# Reading a minibinder's interface with a methionine–tRNA ligase domain

The target is the tRNA-binding domain of methionine–tRNA ligase from Methanocorpusculum labreanum.

Target sequence: DVAKLDLRVGRVVKAERVPKTTKLLRLQVDIGTEVRQIVSGIADVYTPEEMVDKKIIVVVNLKPAKFRGEESNGMLFAAGEEASLLVPLKDVPEGTKVH

Starting minibinder: RDRLVEAIRRLARENDIPLRNAFPGSRPSIYAGDPPPPFGRPVPGELLVFVAASADPSRVEAALRAAGYELLEPIRRVSRNILDAYVRDRRARR

Structure prediction before any mutation:
Amino acid sequence: DVAKLDLRVGRVVKAERVPKTTKLLRLQVDIGTEVRQIVSGIADVYTPEEMVDKKIIVVVNLKPAKFRGEESNGMLFAAGEEASLLVPLKDVPEGTKVH
Amino acid sequence: RDRLVEAIRRLARENDIPLRNAFPGSRPSIYAGDPPPPFGRPVPGELLVFVAASADPSRVEAALRAAGYELLEPIRRVSRNILDAYVRDRRARR
Repeated sequence: DVAKLDLRVGRVVKAERVPKTTKLLRLQVDIGTEVRQIVSGIADVYTPEEMVDKKIIVVVNLKPAKFRGEESNGMLFAAGEEASLLVPLKDVPEGTKVH
Repeated sequence: RDRLVEAIRRLARENDIPLRNAFPGSRPSIYAGDPPPPFGRPVPGELLVFVAASADPSRVEAALRAAGYELLEPIRRVSRNILDAYVRDRRARR
């Protein structure tokens, strides 16, 4: 049996580098019903400034995890080793379910 | 950390504020250029509070102030759904 991922469109409303790391960004992401903090190892590819206001695809049904003491309640969906973020081609509201 | 979030949840329930989440506050560099480095540092006693954009910002501000918080910036709309209140617990210096 294969576990189903719950994927939603989210808008990044705030982004920061995690102190004392070279690879971690800390994002606050509006997923329509709430704001979630997501910590992701994409800082060598994306700056906080270019992440703010971006709509991205978020996995929302994972257990929370911690990275360097920072809680992460979700995961970005990206392609390849270059961490190319998956984004909606057409604009859709935050919280839109990917199906 | 959990204590601060629970205090904000209670405040939101008591004041019928549509809370969307709250986190310990951190700041990117306040200064353009050198120094300090442009990264978020935790600031004790500061909280980042997200509420639904349907909320009246004046009501949110009043509730936060009545509970002992001061706004460090005007409440701002950060998306069509979300208002951002960045606050400091006035009692945290004790």

All structures and effects on binding described here are predicted by a computer model, not measured in a laboratory.

## 1. N21L/P42Y

Problem: The starting design is our first reference. Its N21, on strand 1, rests against target V35 and hydrogen-bonds to that residue's backbone, while its loop residue P42 grazes target P19. What happens with leucine and tyrosine in their places?

Solution: The variant scores far below the reference, and the model cannot place it reliably on the target. Leucine cannot make asparagine's side-chain hydrogen bond and tyrosine adds bulk, but either mutation could be responsible.

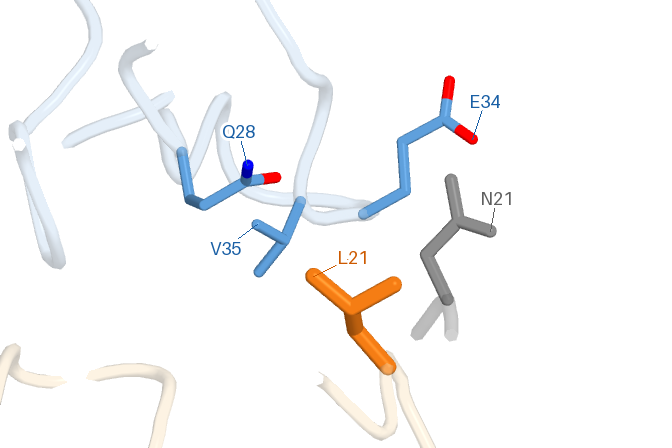
N21L, with the old side chain in gray, the new one in orange, and target Q28, E34 and V35 in blue. Here and below, any dashes link polar atoms that lie close in one sampled model; the text goes by what most predictions agree on, which may be fewer bonds.

## 2. F50M

Problem: Binder F50, on strand 2, sits against target V13, Q28 and V35. Can methionine do the same job?

Solution: The modelled interaction gets much weaker, with no dependable binding arrangement. Methionine is hydrophobic too, so this patch probably needs the broad, rigid shape of the ring as well as its greasiness.

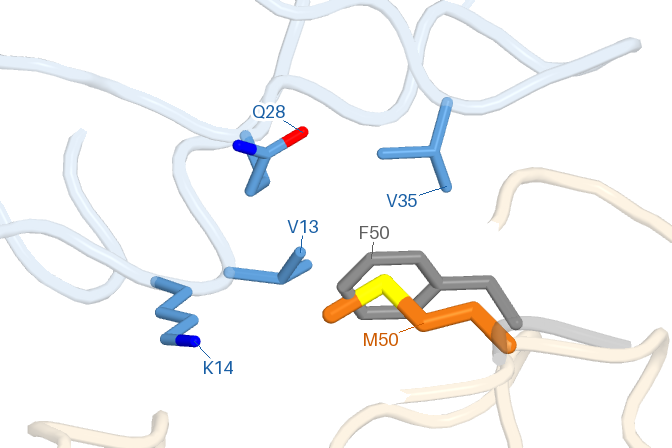
F50M with target V13, K14, Q28 and V35.

## 3. N21G/S58A

Problem: Binder N21 touches target V35 and bonds to its backbone, whereas binder S58, on helix 2, has no consistent target contact. What do glycine and alanine do here?

Solution: The pair outperforms the start in silico and becomes the reference. G21 only brushes target V35, but contacts appear elsewhere: binder G40 forms a backbone hydrogen bond with target R17, and the backbone of binder R80 bonds to target E94. R80 also escapes the nearby positive charges of target R11 and K55. Glycine may let the binder settle differently, though its effect cannot be separated from that of S58A.

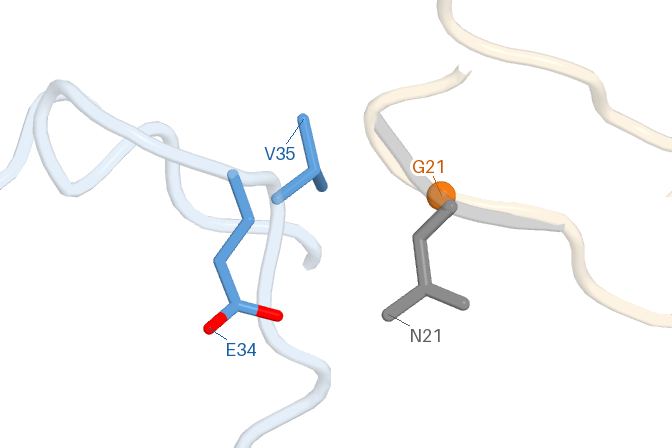
N21G beside target E34 and V35.

## 4. F23S/R80G

Problem: Binder F23, on strand 1, lies across target Q28, V35 and Q37, and the binder's loop residue R80 meets target P93 and E94. How does shrinking both side chains play out?

Solution: This variant scores far below the reference and has no trustworthy placement. Losing the ring's packing is a plausible cause, although this pair alone cannot assign the blame.

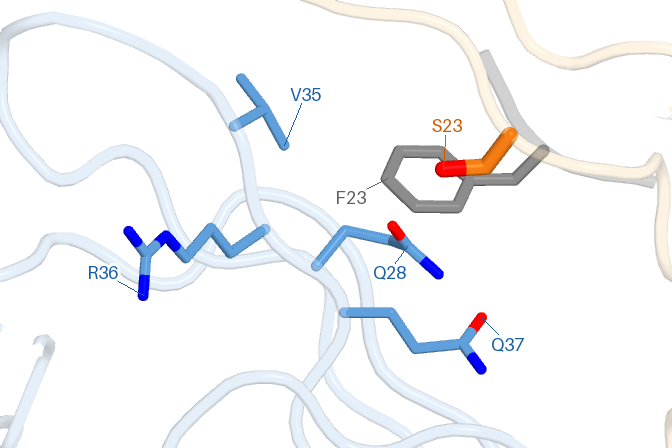
F23S with target Q28, V35, R36 and Q37.

## 5. R20F

Problem: On strand 1, binder R20 hydrogen-bonds to the backbone of target T33, leans on E34 and pairs backbone to backbone with V35. How does phenylalanine compare?

Solution: It underperforms in silico. F20 keeps the backbone pairing and spreads over target G32 through V35, but the T33 bond disappears. A positive, hydrogen-bonding side chain may suit the neighborhood of acidic E34 better than a ring.

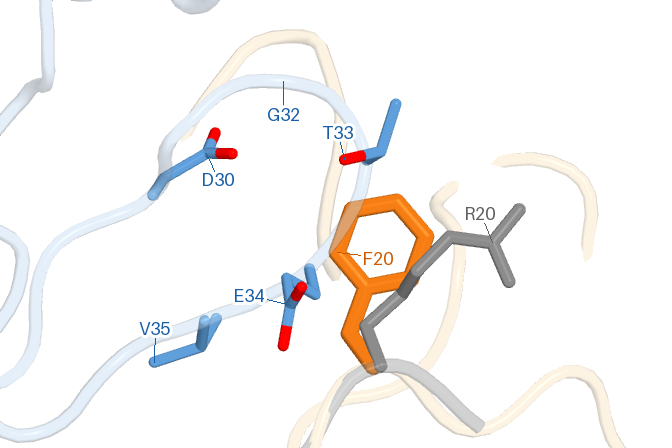
R20F near target D30, G32, T33, E34 and V35.

## 6. N81D

Problem: The binder's loop residue N81 touches and hydrogen-bonds to target D30. What changes with aspartate, similar in shape but negatively charged?

Solution: The modelled interaction gets weaker. D81 holds no steady contact with the target, and its neighbor R80 loses the backbone bond to target E94. Repulsion from the acidic D30 is the likely reason.

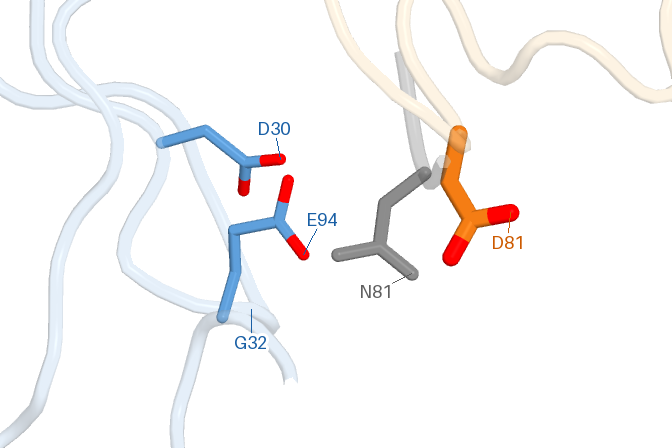
N81D with target D30, G32 and E94.

## 7. I82F

Problem: Binder I82, on strand 5, nestles against target D30 and V35. What does a larger hydrophobic residue do?

Solution: I82F scores below the reference. The ring additionally reaches target T33 and E34, while binder R20 loses its packing against E34 and binder S26 its bond to target R26. The extra bulk may displace useful contacts nearby.

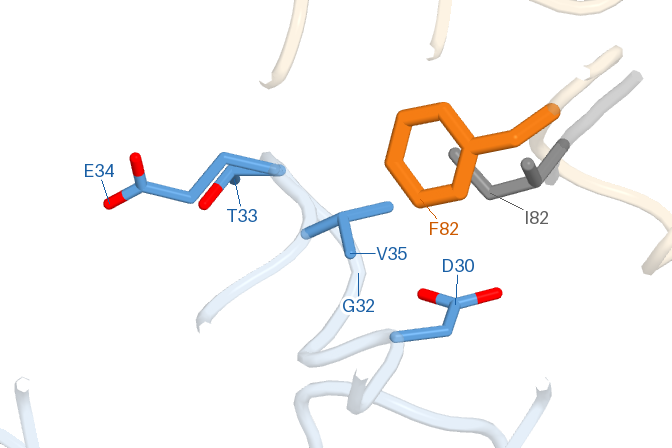
I82F alongside target D30, G32, T33, E34 and V35.

## 8. F23Q

Problem: The ring of binder F23 covers target Q28, V35 and Q37. With two glutamines in that patch, would a glutamine suit it?

Solution: The variant underperforms by a wide margin in silico, and no reliable complex emerges. This time position 23 changes alone, suggesting that hydrogen-bonding potential cannot replace a flat, nonpolar surface over target V35.

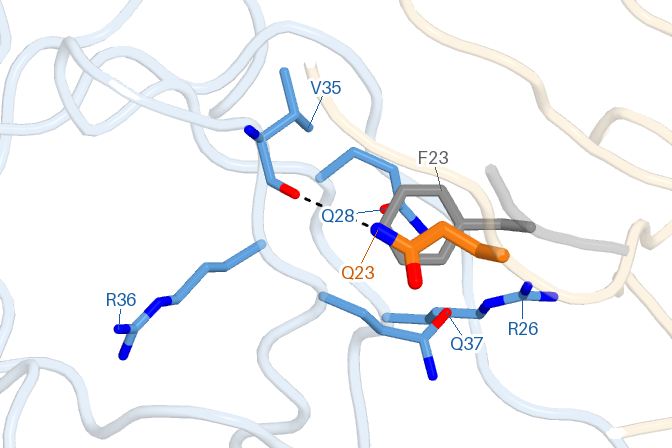
F23Q with target R26, Q28, V35, R36 and Q37.

## 9. G40R

Problem: Binder G40 sits in a loop and shares a backbone hydrogen bond with target R17. What if it gains a long, positive side chain?

Solution: The modelled interaction gets weaker. R40 forms a salt bridge with target E16, but the bond to R17 is gone. Glycine may allow a close backbone approach that is worth more than the new charge pair.

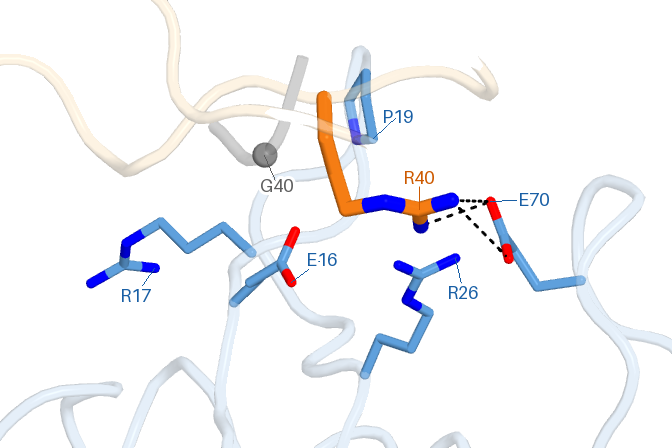
G40R among target E16, R17, P19, R26 and E70.

## 10. S26E

Problem: The binder's loop residue S26 hydrogen-bonds to both E16 and R26 of the target. How does glutamate fare between these opposite charges?

Solution: It scores far below the reference, leaving the binder's position uncertain. A small hydroxyl can both donate and accept hydrogen bonds, whereas glutamate probably crowds the site and repels target E16.

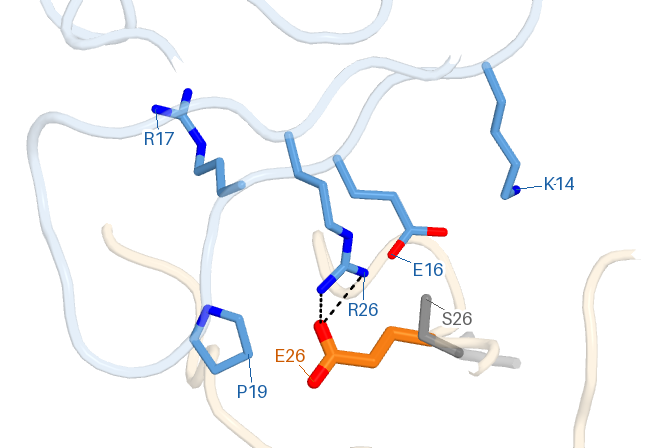
S26E with target K14, E16, R17, P19 and R26.

## 11. G21N/F50N

Problem: Binder G21 makes light contact with target V35, and binder F50 presses against target V13, Q28 and V35. What does asparagine do at both positions?

Solution: The modelled interaction gets far weaker, with no convincing docked arrangement. G21N merely restores a residue the starting design could accommodate, so suspicion falls mainly on losing the F50 ring, in line with F50M.

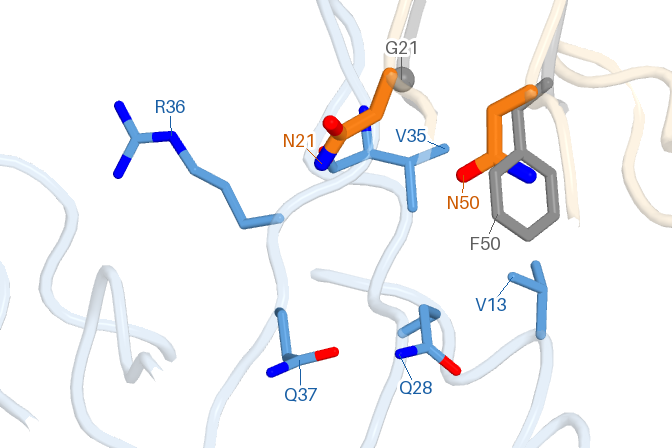
G21N/F50N laid onto the earlier design's pose, with target V13, Q28, V35, R36 and Q37.

## 12. F23R

Problem: Binder F23 spans target Q28, V35 and Q37. Can arginine, with its long chain and flat charged tip, stand in?

Solution: F23R underperforms heavily in silico. R23 hydrogen-bonds to target Q28 but gives up the ring's packing, and binder F39 and G40 lose their contacts with target R17. As with serine and glutamine, a polar residue seems unable to cover this patch adequately.

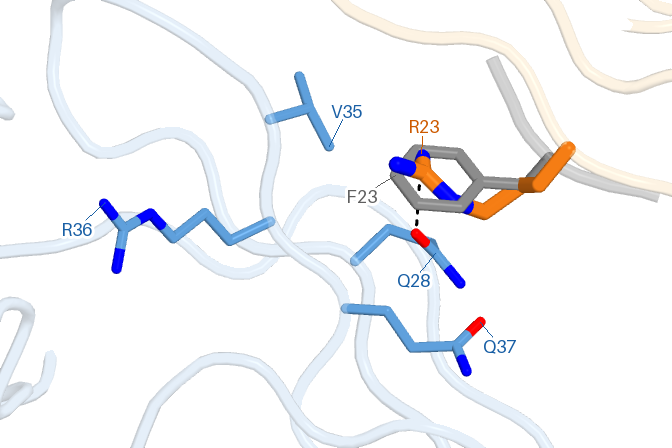
F23R facing target Q28, V35, R36 and Q37.

## 13. R20K

Problem: Binder R20 engages target T33, E34 and V35. Lysine keeps its positive charge, so are the two interchangeable?

Solution: The variant scores below the reference. Lysine makes the same kinds of contact with the same residues, so local contacts do not explain the result. Farther away, binder R80 trades its packing and backbone bond with target E94 for a salt bridge, which may reflect a small shift in fit.

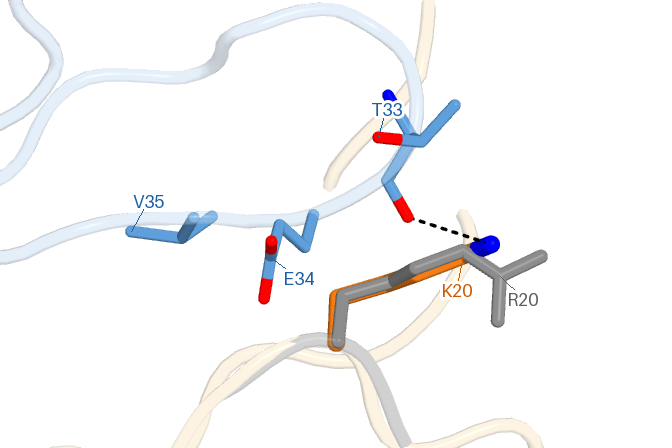
R20K beside target T33, E34 and V35.

## 14. R20L/F39D

Problem: While binder R20 contacts target T33, E34 and V35, the binder's loop residue F39 rests on target R17 and P19. What follows when the first becomes hydrophobic and the second acidic?

Solution: The modelled interaction gets weaker. L20 retains the backbone pairing with target V35 but loses T33 and E34, and binder D39 only skims target P19 and K20. The other substitutions at position 20 make leucine a suspect, but this pair does not isolate it.

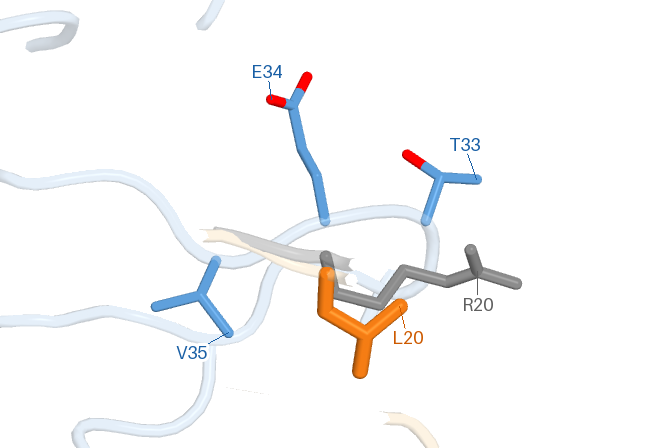
R20L with target T33, E34 and V35.

## 15. G40Y/V78I

Problem: Binder G40 bonds to the backbone of target R17, and binder V78, on strand 4, touches target V13. What is the effect of enlarging both?

Solution: The pair underperforms in silico. I78 still meets target V13, while Y40 lies against target E16 and loses the R17 bond. The resemblance to G40R suggests that the loop dislikes a large side chain here, though V78I may contribute.

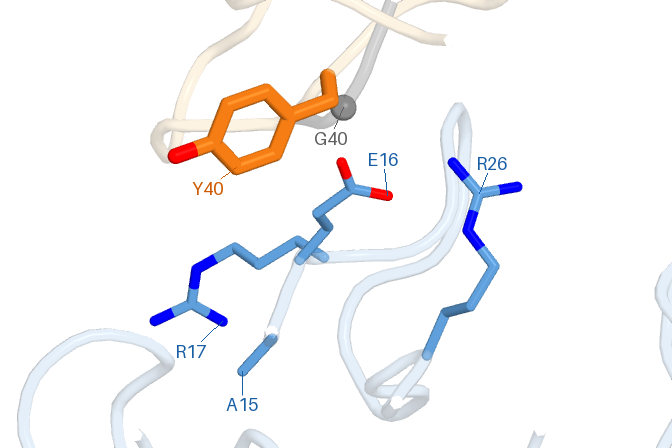
G40Y near target A15, E16, R17 and R26.

## 16. R80P

Problem: Binder R80 lies against target P93 and E94, with a backbone hydrogen bond to the latter. How does its loop respond to proline?

Solution: The variant scores about level with the reference, which stays unchanged. P80 contacts target R11 instead, and binder S79 and N81 lose their hydrogen bonds to target D30. The new packing may offset those losses, or the bonds may contribute little.

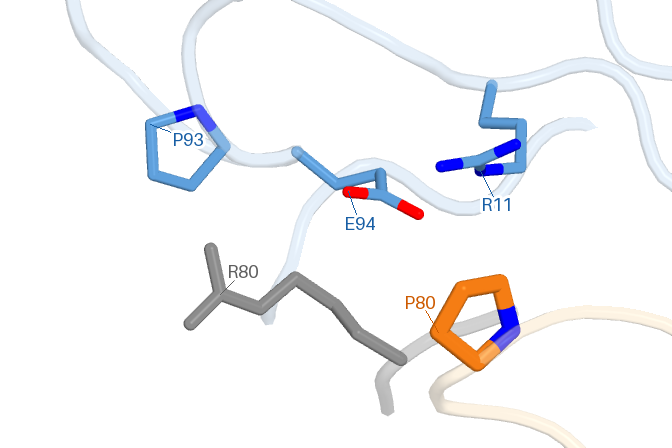
R80P with target R11, P93 and E94.

## 17. L48D

Problem: Binder L48, on strand 2, rests against target K14 and Q28. What happens when a short acidic side chain replaces it?

Solution: The modelled interaction gets stronger, and L48D joins N21G/S58A in the reference. D48 no longer packs against Q28, but it stays on target K14 and adds a salt bridge to it. Matching the lysine's charge appears more useful than offering it a hydrophobic surface.

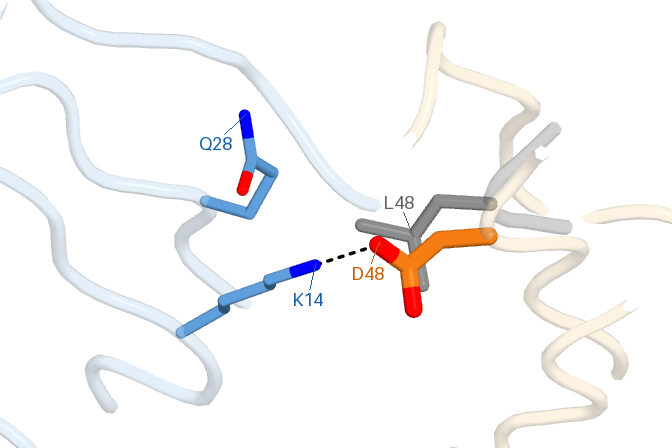
L48D beside target K14 and Q28.

## 18. F39D

Problem: In the current reference, binder F39 lies against target R17. How does aspartate fare as the only new mutation?

Solution: It scores above the reference and is carried forward. D39 makes only glancing contact with target R17, so direct contacts do not explain the gain. Longer-range attraction to the arginine is one possibility. The result also points toward R20L as the liability in variant 14, although that variant lacked D48.

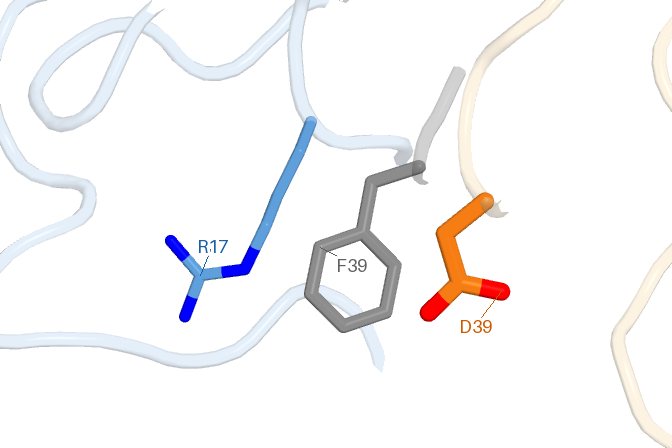
F39D next to target R17.

## What this target wants from a binder

The best design carries N21G/F39D/L48D/S58A. It scores far above the start, and its interface is predicted with confidence.

Final sequence: RDRLVEAIRRLARENDIPLRGAFPGSRPSIYAGDPPPPDGRPVPGELDVFVAASADPARVEAALRAAGYELLEPIRRVSRNILDAYVRDRRARR

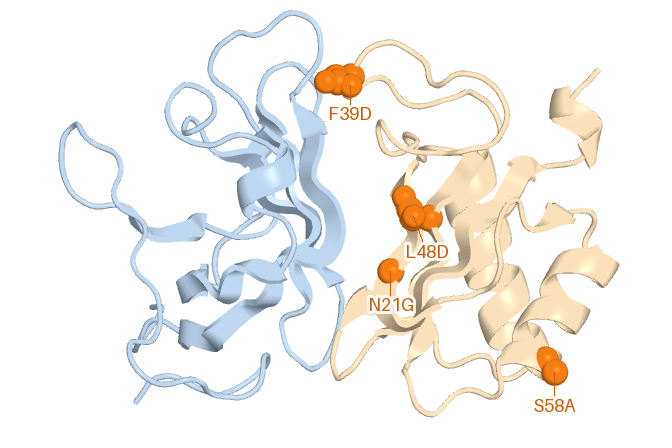
The final complex, with the target in pale blue, the binder in pale orange, and side chains that differ from the start as orange spheres.

The predictions favor phenylalanine at binder positions 23 and 50, covering the target strand surface formed by V13, Q28, V35 and Q37. Every variant replacing either ring scores far lower, even with hydrophobic methionine at 50. Beside this core, they favor arginine at binder position 20, whose backbone pairs with target V35, and isoleucine over a bulkier ring at 82.

In the binder's loops, the model prefers a small serine at 26 to bridge target E16 and R26, and a neutral asparagine at 81 beside target D30. It also prefers glycine at 40, whose backbone bonds to target R26 in the final design. Binder position 80 accepts proline as well as arginine, while G21 and A58 are supported only as a pair.

Negative charge is favored at binder positions 48 and 39, near target K14 and R17, but is best avoided at 26 and 81, where it faces acidic target residues. The predictions also caution against adding bulk just to touch more of the target: larger residues at binder positions 40 and 82 make new contacts, yet those variants lose existing ones and score lower.